Student: What surface does the binder cover? The target is a streptococcal thioesterase domain-containing protein: MSDNHLHEIRVFENFDMVSFEKGHVIVTTEVVDKSLNYYGFAHGGYIFTLCDQISGLVSISTGFDAVTLQSSINYLKSGKLGDTLLIDGRCVHDGRTTKVVDVTVTNQLKQEVAKATFTMFVTGKRKDD

The starting design is an 86-residue minibinder: DPYEVDIVWINLKADDGDTVLAVLVLDKNNKVKGKRARLTTLNGVEYTSATFTNIDVSDDGKIITVTADLSADSGDVKTFSATLTR

Structure prediction before any mutation:
Amino acid sequence: MSDNHLHEIRVFENFDMVSFEKGHVIVTTEVVDKSLNYYGFAHGGYIFTLCDQISGLVSISTGFDAVTLQSSINYLKSGKLGDTLLIDGRCVHDGRTTKVVDVTVTNQLKQEVAKATFTMFVTGKRKDD
Amino acid sequence: DPYEVDIVWINLKADDGDTVLAVLVLDKNNKVKGKRARLTTLNGVEYTSATFTNIDVSDDGKIITVTADLSADSGDVKTFSATLTR
């Protein structure tokens, strides 16, 4: 670990689709060295970015482009180097103007790492193609 | 919960003792909704894709048999399997 308290933190290193259905998207990712905070655990911003990306994918799964309007996240357990994180996004409100997505992050031992809720603002309908 | 699923983590094993982590997503009727095997480099071979050649879930969901072939761009294929009782 660097003696420097501020360092580059990489996000979007890997991102593997497990299931993609209307209103329900499940992906996995591997915690890598570049995603760790100063203390050697997955950075909170890394975990948040994963949740934000899945919320966008959930919106896409319902046929719409959307951007994040509001979110909240609780960090429940540290992510560790080499963990496989499973990010489960579920559309719990499928409105015309807004969608609400609940996101749960678990590890390969089925422990909850984080839970989040995203309010997504619809910006357009996606093309069929 | 309308999105109820069962998440199953399985370490698949090859004949030489190598392992790869896989995950299955099962619905309430034990049908497979999703599957993924972790792609990795083993003994200098980089595996870039996986094909599940068998997934058998018993009627009660307690016995799960999985076989997956990991493939490298070189043409190398390595077979991993496991039977999980839960």

Tutor: It covers a face made mostly of β-strands and their adjoining loops. On the target, nonpolar Val18, Ile26 and Leu86 lie among acidic Asp16, Glu21 and Glu30, basic Arg90 and Lys110, and polar His24, Thr84 and Gln108. All structures and binding effects here are computed estimates, untested by experiment.

Student: What does Tyr3→Ser + Arg38→Phe do to the binder?

Tutor: It is predicted to impair binding severely, and no reliable placement emerges. In the parent sequence, the best design so far, loop residue Tyr3 rests against the target's Gly23, His24, Arg90 and Cys91 and hydrogen-bonds to the Cys91 backbone. Arg38, in another loop, meets target Glu30. Serine lacks the ring and phenylalanine the charge, so either mutation could be responsible.

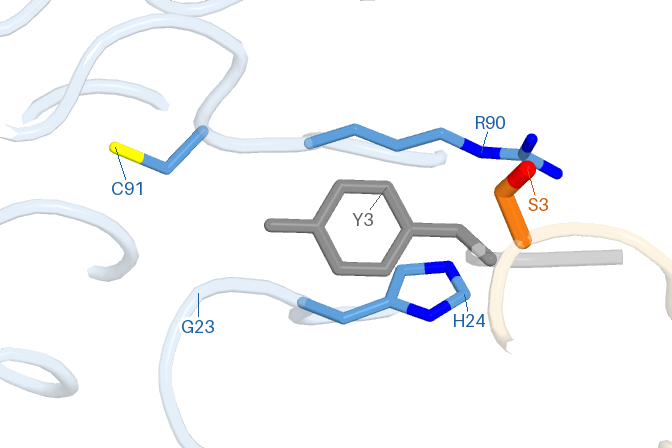
Tyr3→Ser is overlaid on the earlier pose near target Gly23, His24, Arg90 and Cys91, with the old side chain gray, the new one orange and target residues blue. Only one of the repeated predictions is pictured each time, with dashes for its possible hydrogen bonds; the description keeps to bonds found in a majority of the models.

Student: What about Arg36→Lys, in the binder's third strand?

Tutor: This variant outperforms in silico and becomes the parent sequence. Lysine keeps arginine's salt bridge to target Asp16 but gives up its contact with Val18. A slimmer positive group may fit more easily here, though the contacts alone do not explain the gain.

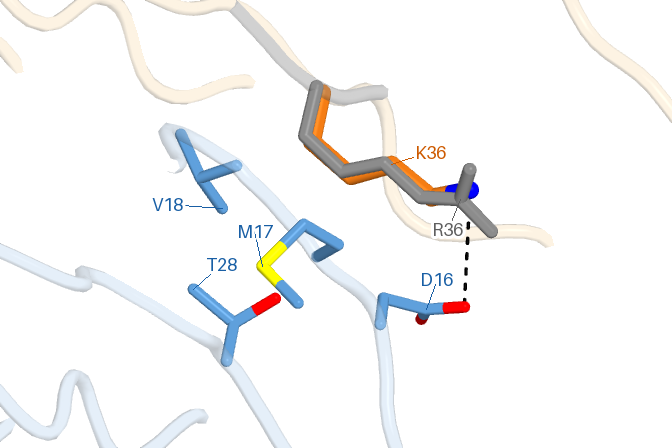
Arg36→Lys is shown with target Asp16, Met17, Val18 and Thr28.

Student: And Asn11→Glu + Arg38→Lys?

Tutor: The pair is predicted to improve binding, and both mutations are kept. Position 11, in the first strand, makes no lasting target contact with either residue. In the current parent, Arg38 forms a salt bridge with target Glu30 and hydrogen-bonds to Thr84 and the Gly82 backbone. Lysine retains only the Glu30 interactions. The benefit is not evident from the contacts and cannot be assigned to either mutation.

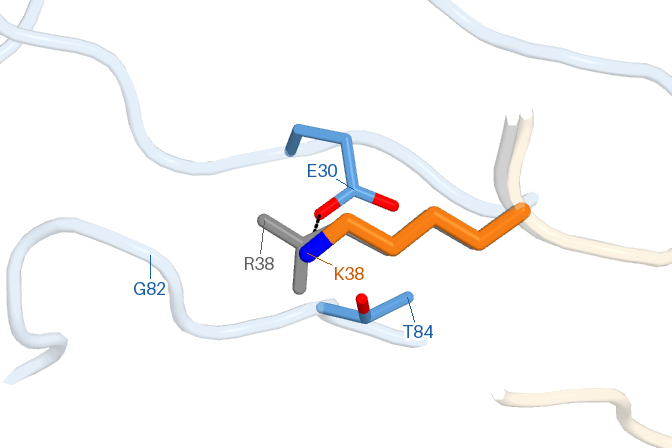
Arg38→Lys is shown with target Glu30, Gly82 and Thr84.

Student: How does Val5→Lys + Lys35→Arg fare?

Tutor: It underperforms badly in silico. Lys5, in a loop, keeps valine's contact with target His24 and adds a salt bridge to Glu21, while position 35 only grazes Val18 with either residue. However, binder Tyr3 loses its packing against His24 and Arg90. The new charge pair may come at the ring's expense, although the two mutations are not separated.

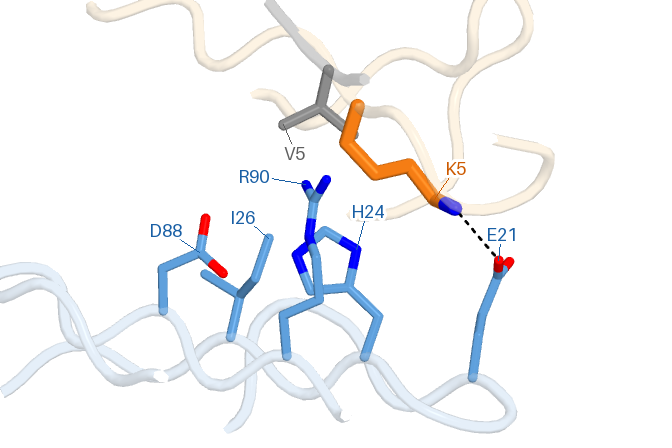
Val5→Lys is shown with target Glu21, His24, Ile26, Asp88 and Arg90.

Student: What happens with Lys13→Glu + Lys38→Asn?

Tutor: Binding is predicted to improve, so both join the parent sequence. Position 13, in the first strand, has no persistent target contact before or after. Asn38 trades the salt bridge for hydrogen bonds to target Glu30 and Thr84, while still lying against Glu30. A short amide that can donate and accept hydrogen bonds plausibly suits this polar patch, but Glu13 may also contribute.

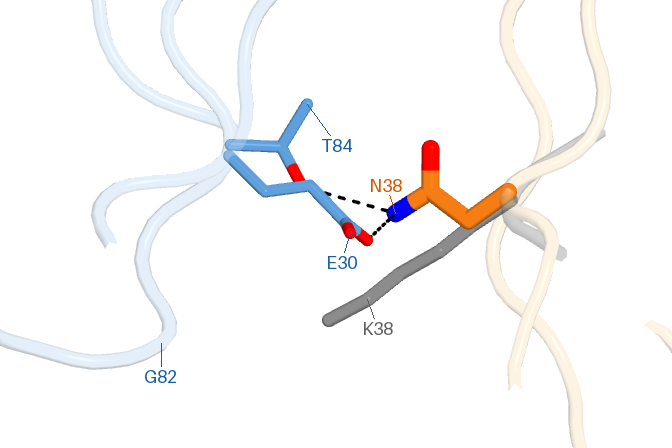
Lys38→Asn is shown with target Glu30, Gly82 and Thr84.

Student: And Asp1→Tyr + Asn38→His?

Tutor: That variant falls far short of the parent in silico. The binder's first residue loses its salt bridge to target Arg90, instead touching Lys22 and hydrogen-bonding to Asp94. His38 preserves both of asparagine's hydrogen bonds and adds packing against Thr84. Elsewhere, binder Ile7 loses its backbone hydrogen bond to target Lys110. The lost links may outweigh the new ones, but neither mutation can be blamed alone.

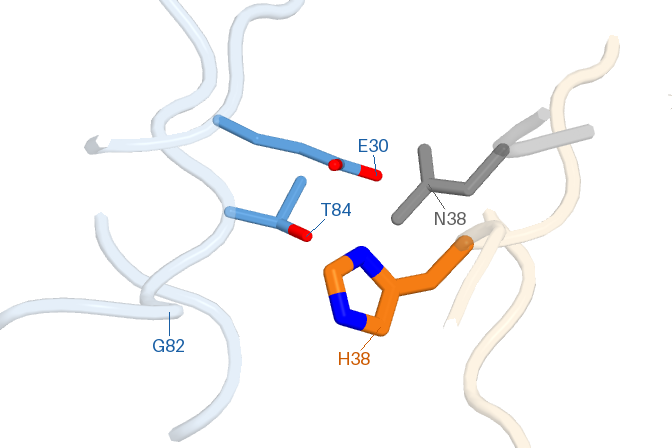
Asn38→His is shown with target Glu30, Gly82 and Thr84.

Student: What does Gly34→Ala do in the third strand?

Tutor: It is predicted to impair binding sharply. Glycine only brushes target Val18 and Ser19, whereas alanine presses against them. Meanwhile, binder Ile7 loses its backbone bond to Lys110, and Asn38 loses its hold on Glu30. I infer that even a methyl group is too much here and nudges the binder out of position.

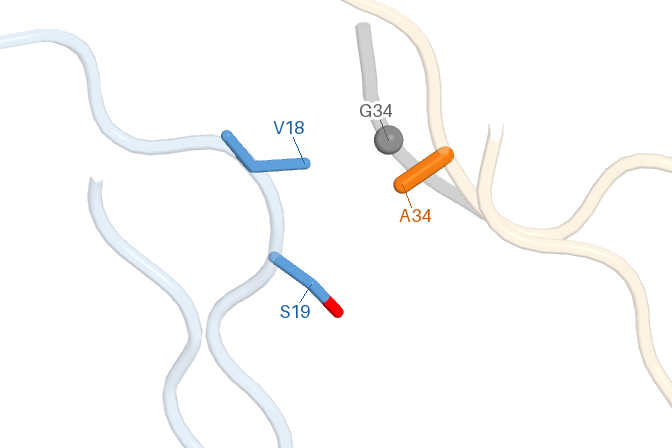
Gly34→Ala is shown with target Val18 and Ser19.

Student: How about Leu21→Ile + Leu39→Val?

Tutor: This variant underperforms in silico. Binder Ile21, in the second strand, touches target Gln108 as leucine does, and loop position 39 stays at the fringe of Glu30. Binder Trp9 gains contact with Asn107, but the Ile7 backbone bond to Lys110 disappears. Both replacements branch closer to the backbone, and either might subtly shift the fit.

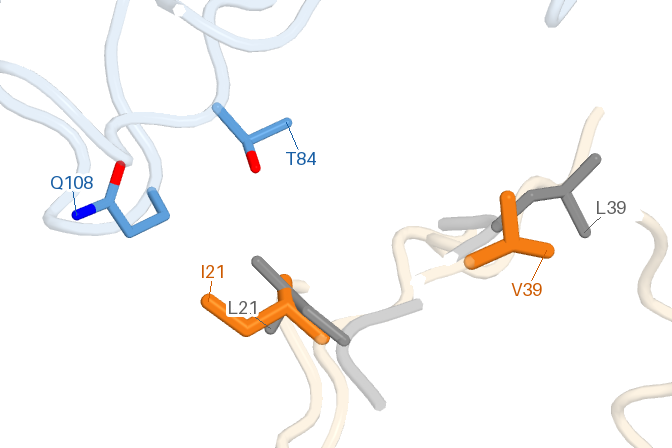
The Leu21→Ile + Leu39→Val variant is shown near target Thr84 and Gln108.

Student: What about Tyr3→Asp?

Tutor: The mutation is predicted to impair binding greatly. Tyrosine's packing against target Gly23, His24, Arg90 and Cys91 is gone, along with its hydrogen bond to Cys91, leaving only a backbone hydrogen bond to Arg90. A negative charge might seem suited to that arginine, but no salt bridge appears. The site seems to need the broad ring, consistent with the earlier serine variant.

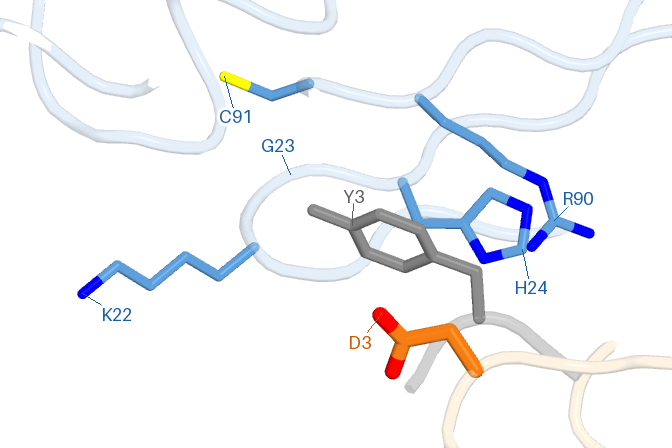
Tyr3→Asp is shown with target Lys22, Gly23, His24, Arg90 and Cys91.

Student: And Asn38→Gly?

Tutor: It underperforms by a wide margin in silico. Without a side chain, position 38 loses its hydrogen bonds to target Glu30 and Thr84 and keeps no stable contact. Glycine may also loosen the loop. This isolated change suggests that the asparagine matters, without showing that it alone caused the earlier gain.

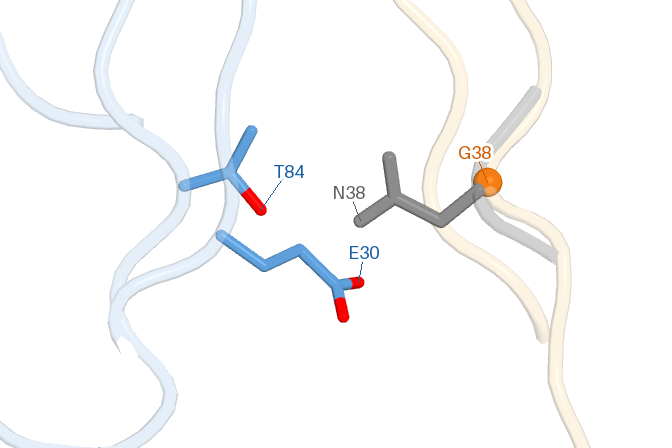
Asn38→Gly is shown with target Glu30 and Thr84.

Student: What does Leu39→Arg do?

Tutor: Predicted binding is essentially unchanged, and the parent keeps leucine. Where leucine just skims target Glu30, arginine reaches Asn14, forms a salt bridge with Asp16 and makes a backbone hydrogen bond to Glu30. But neighboring Asn38 loses its own hydrogen bond to Glu30, so gains and losses may cancel.

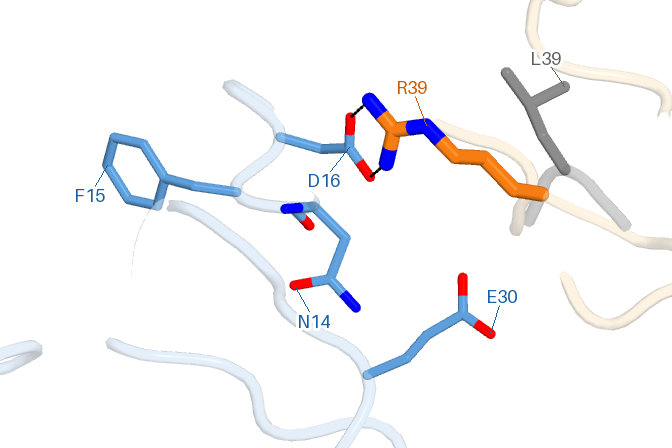
Leu39→Arg is shown with target Asn14, Phe15, Asp16 and Glu30.

Student: How does Gly34→Trp fare?

Tutor: It is predicted to impair binding drastically, with no dependable docked arrangement. Glycine's light touch on target Val18 and Ser19 apparently reflects a lack of room. Together with the alanine result, this suggests that the binder's backbone must approach the target closely here.

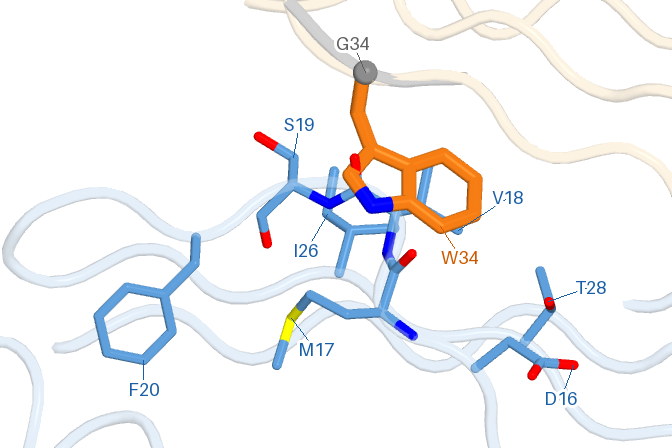
Gly34→Trp is overlaid on the earlier pose near target Asp16, Met17, Val18, Ser19, Phe20, Ile26 and Thr28.

Student: And Lys36→Tyr?

Tutor: This one heavily underperforms in silico, leaving the binder's position uncertain. Tyrosine cannot reproduce lysine's salt bridge to target Asp16, and its rigid ring may be hard to accommodate. Arginine and lysine both make that bridge, so a flexible, positively charged side chain seems preferred.

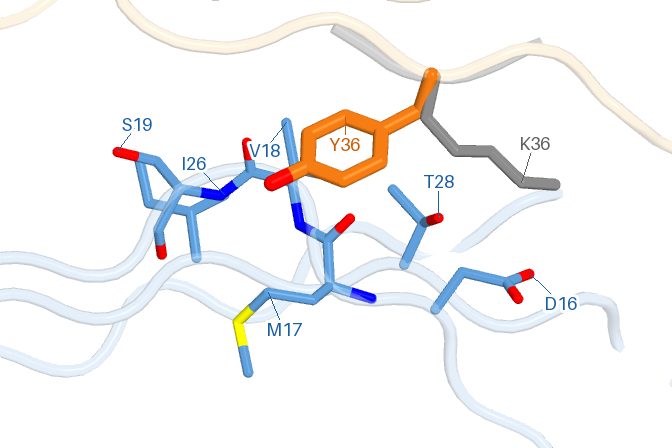
Lys36→Tyr is overlaid on the earlier pose near target Asp16, Met17, Val18, Ser19, Ile26 and Thr28.

Student: What about Asp6→Asn, in the first strand?

Tutor: It is predicted to impair binding markedly, and the complex cannot be modeled with confidence. Asp6 has only marginal contact with target Lys110, which does not explain so large an effect. Asparagine is similar in size but neutral, so the charge may matter, through longer-range attraction or the binder's own structure.

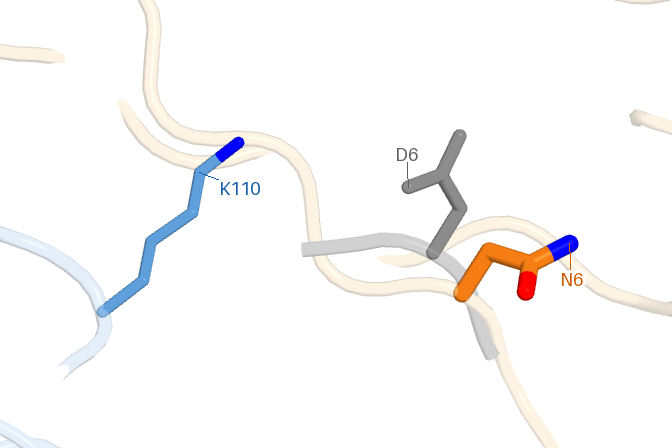
Asp6→Asn is shown with target Lys110.

Student: What happens with Lys33→Val?

Tutor: The variant strongly underperforms in silico and yields no trustworthy binding mode. Lys33, in the third strand, lies along target Glu21 and forms a salt bridge with it. Valine generally suits strands, but it has neither the reach nor the charge for that pairing, which probably explains the loss.

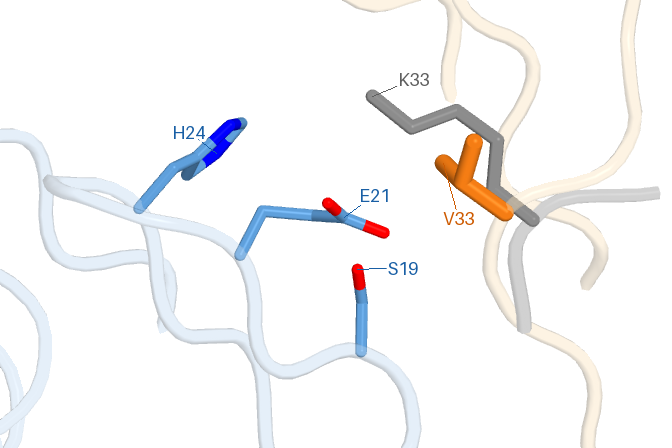
Lys33→Val is shown with target Ser19, Glu21 and His24.

Student: And Leu21→Lys?

Tutor: Binding is predicted to be substantially impaired. The binder's residue 21 leaves target Gln108 and hydrogen-bonds instead to Thr84 and the Gly82 backbone. Binder Trp9 also loses contact with Lys110, and Asn38 its packing against Glu30. The long, charged chain seems to disturb its neighbors, and leucine's nonpolar shape may fit better.

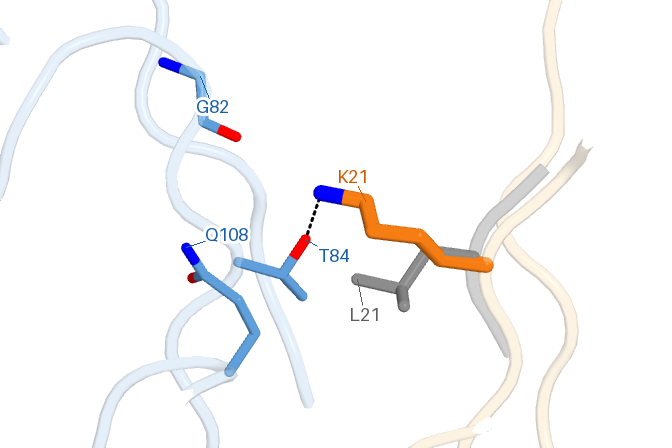
Leu21→Lys is shown with target Gly82, Thr84 and Gln108.

Student: Which design comes out best overall?

Tutor: The one carrying Asn11→Glu + Lys13→Glu + Arg36→Lys + Arg38→Asn. It far outperforms the starting design in silico and has a confidently modeled interface: DPYEVDIVWIELEADDGDTVLAVLVLDKNNKVKGKKANLTTLNGVEYTSATFTNIDVSDDGKIITVTADLSADSGDVKTFSATLTR

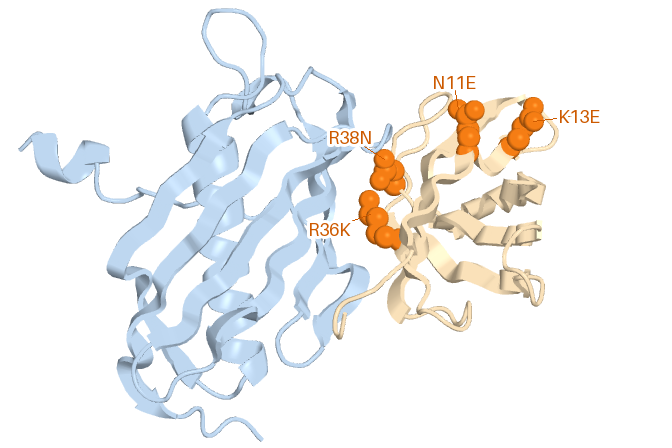
The whole final complex shows the target in pale blue and the binder in pale orange, with side chains that differ from the start as orange spheres.

Student: So what does this target want from a binder?

Tutor: The predictions favor an aromatic ring at binder position 3, against target His24 and Arg90, and lysines at 33 and 36, paired with target Glu21 and Asp16. They also favor glycine at 34, aspartate at 6, leucine at 21 and a hydrogen-bonding side chain such as asparagine at 38, between target Glu30 and Thr84.

Binder Ile7 and Trp9 cover target Leu86, Val25 meets Ile26, Val5 meets His24, and Asp1 pairs with Arg90, although none of these is varied alone. The backbone bond from Ile7 to target Lys110 looks worth protecting, since several weaker variants in silico lose it.

The predictions argue against bulk at 34, a positive charge at 21, and neutralizing 6, 33 or 36. They also disfavor adding a salt bridge or hydrogen bond at the cost of contacts already in place.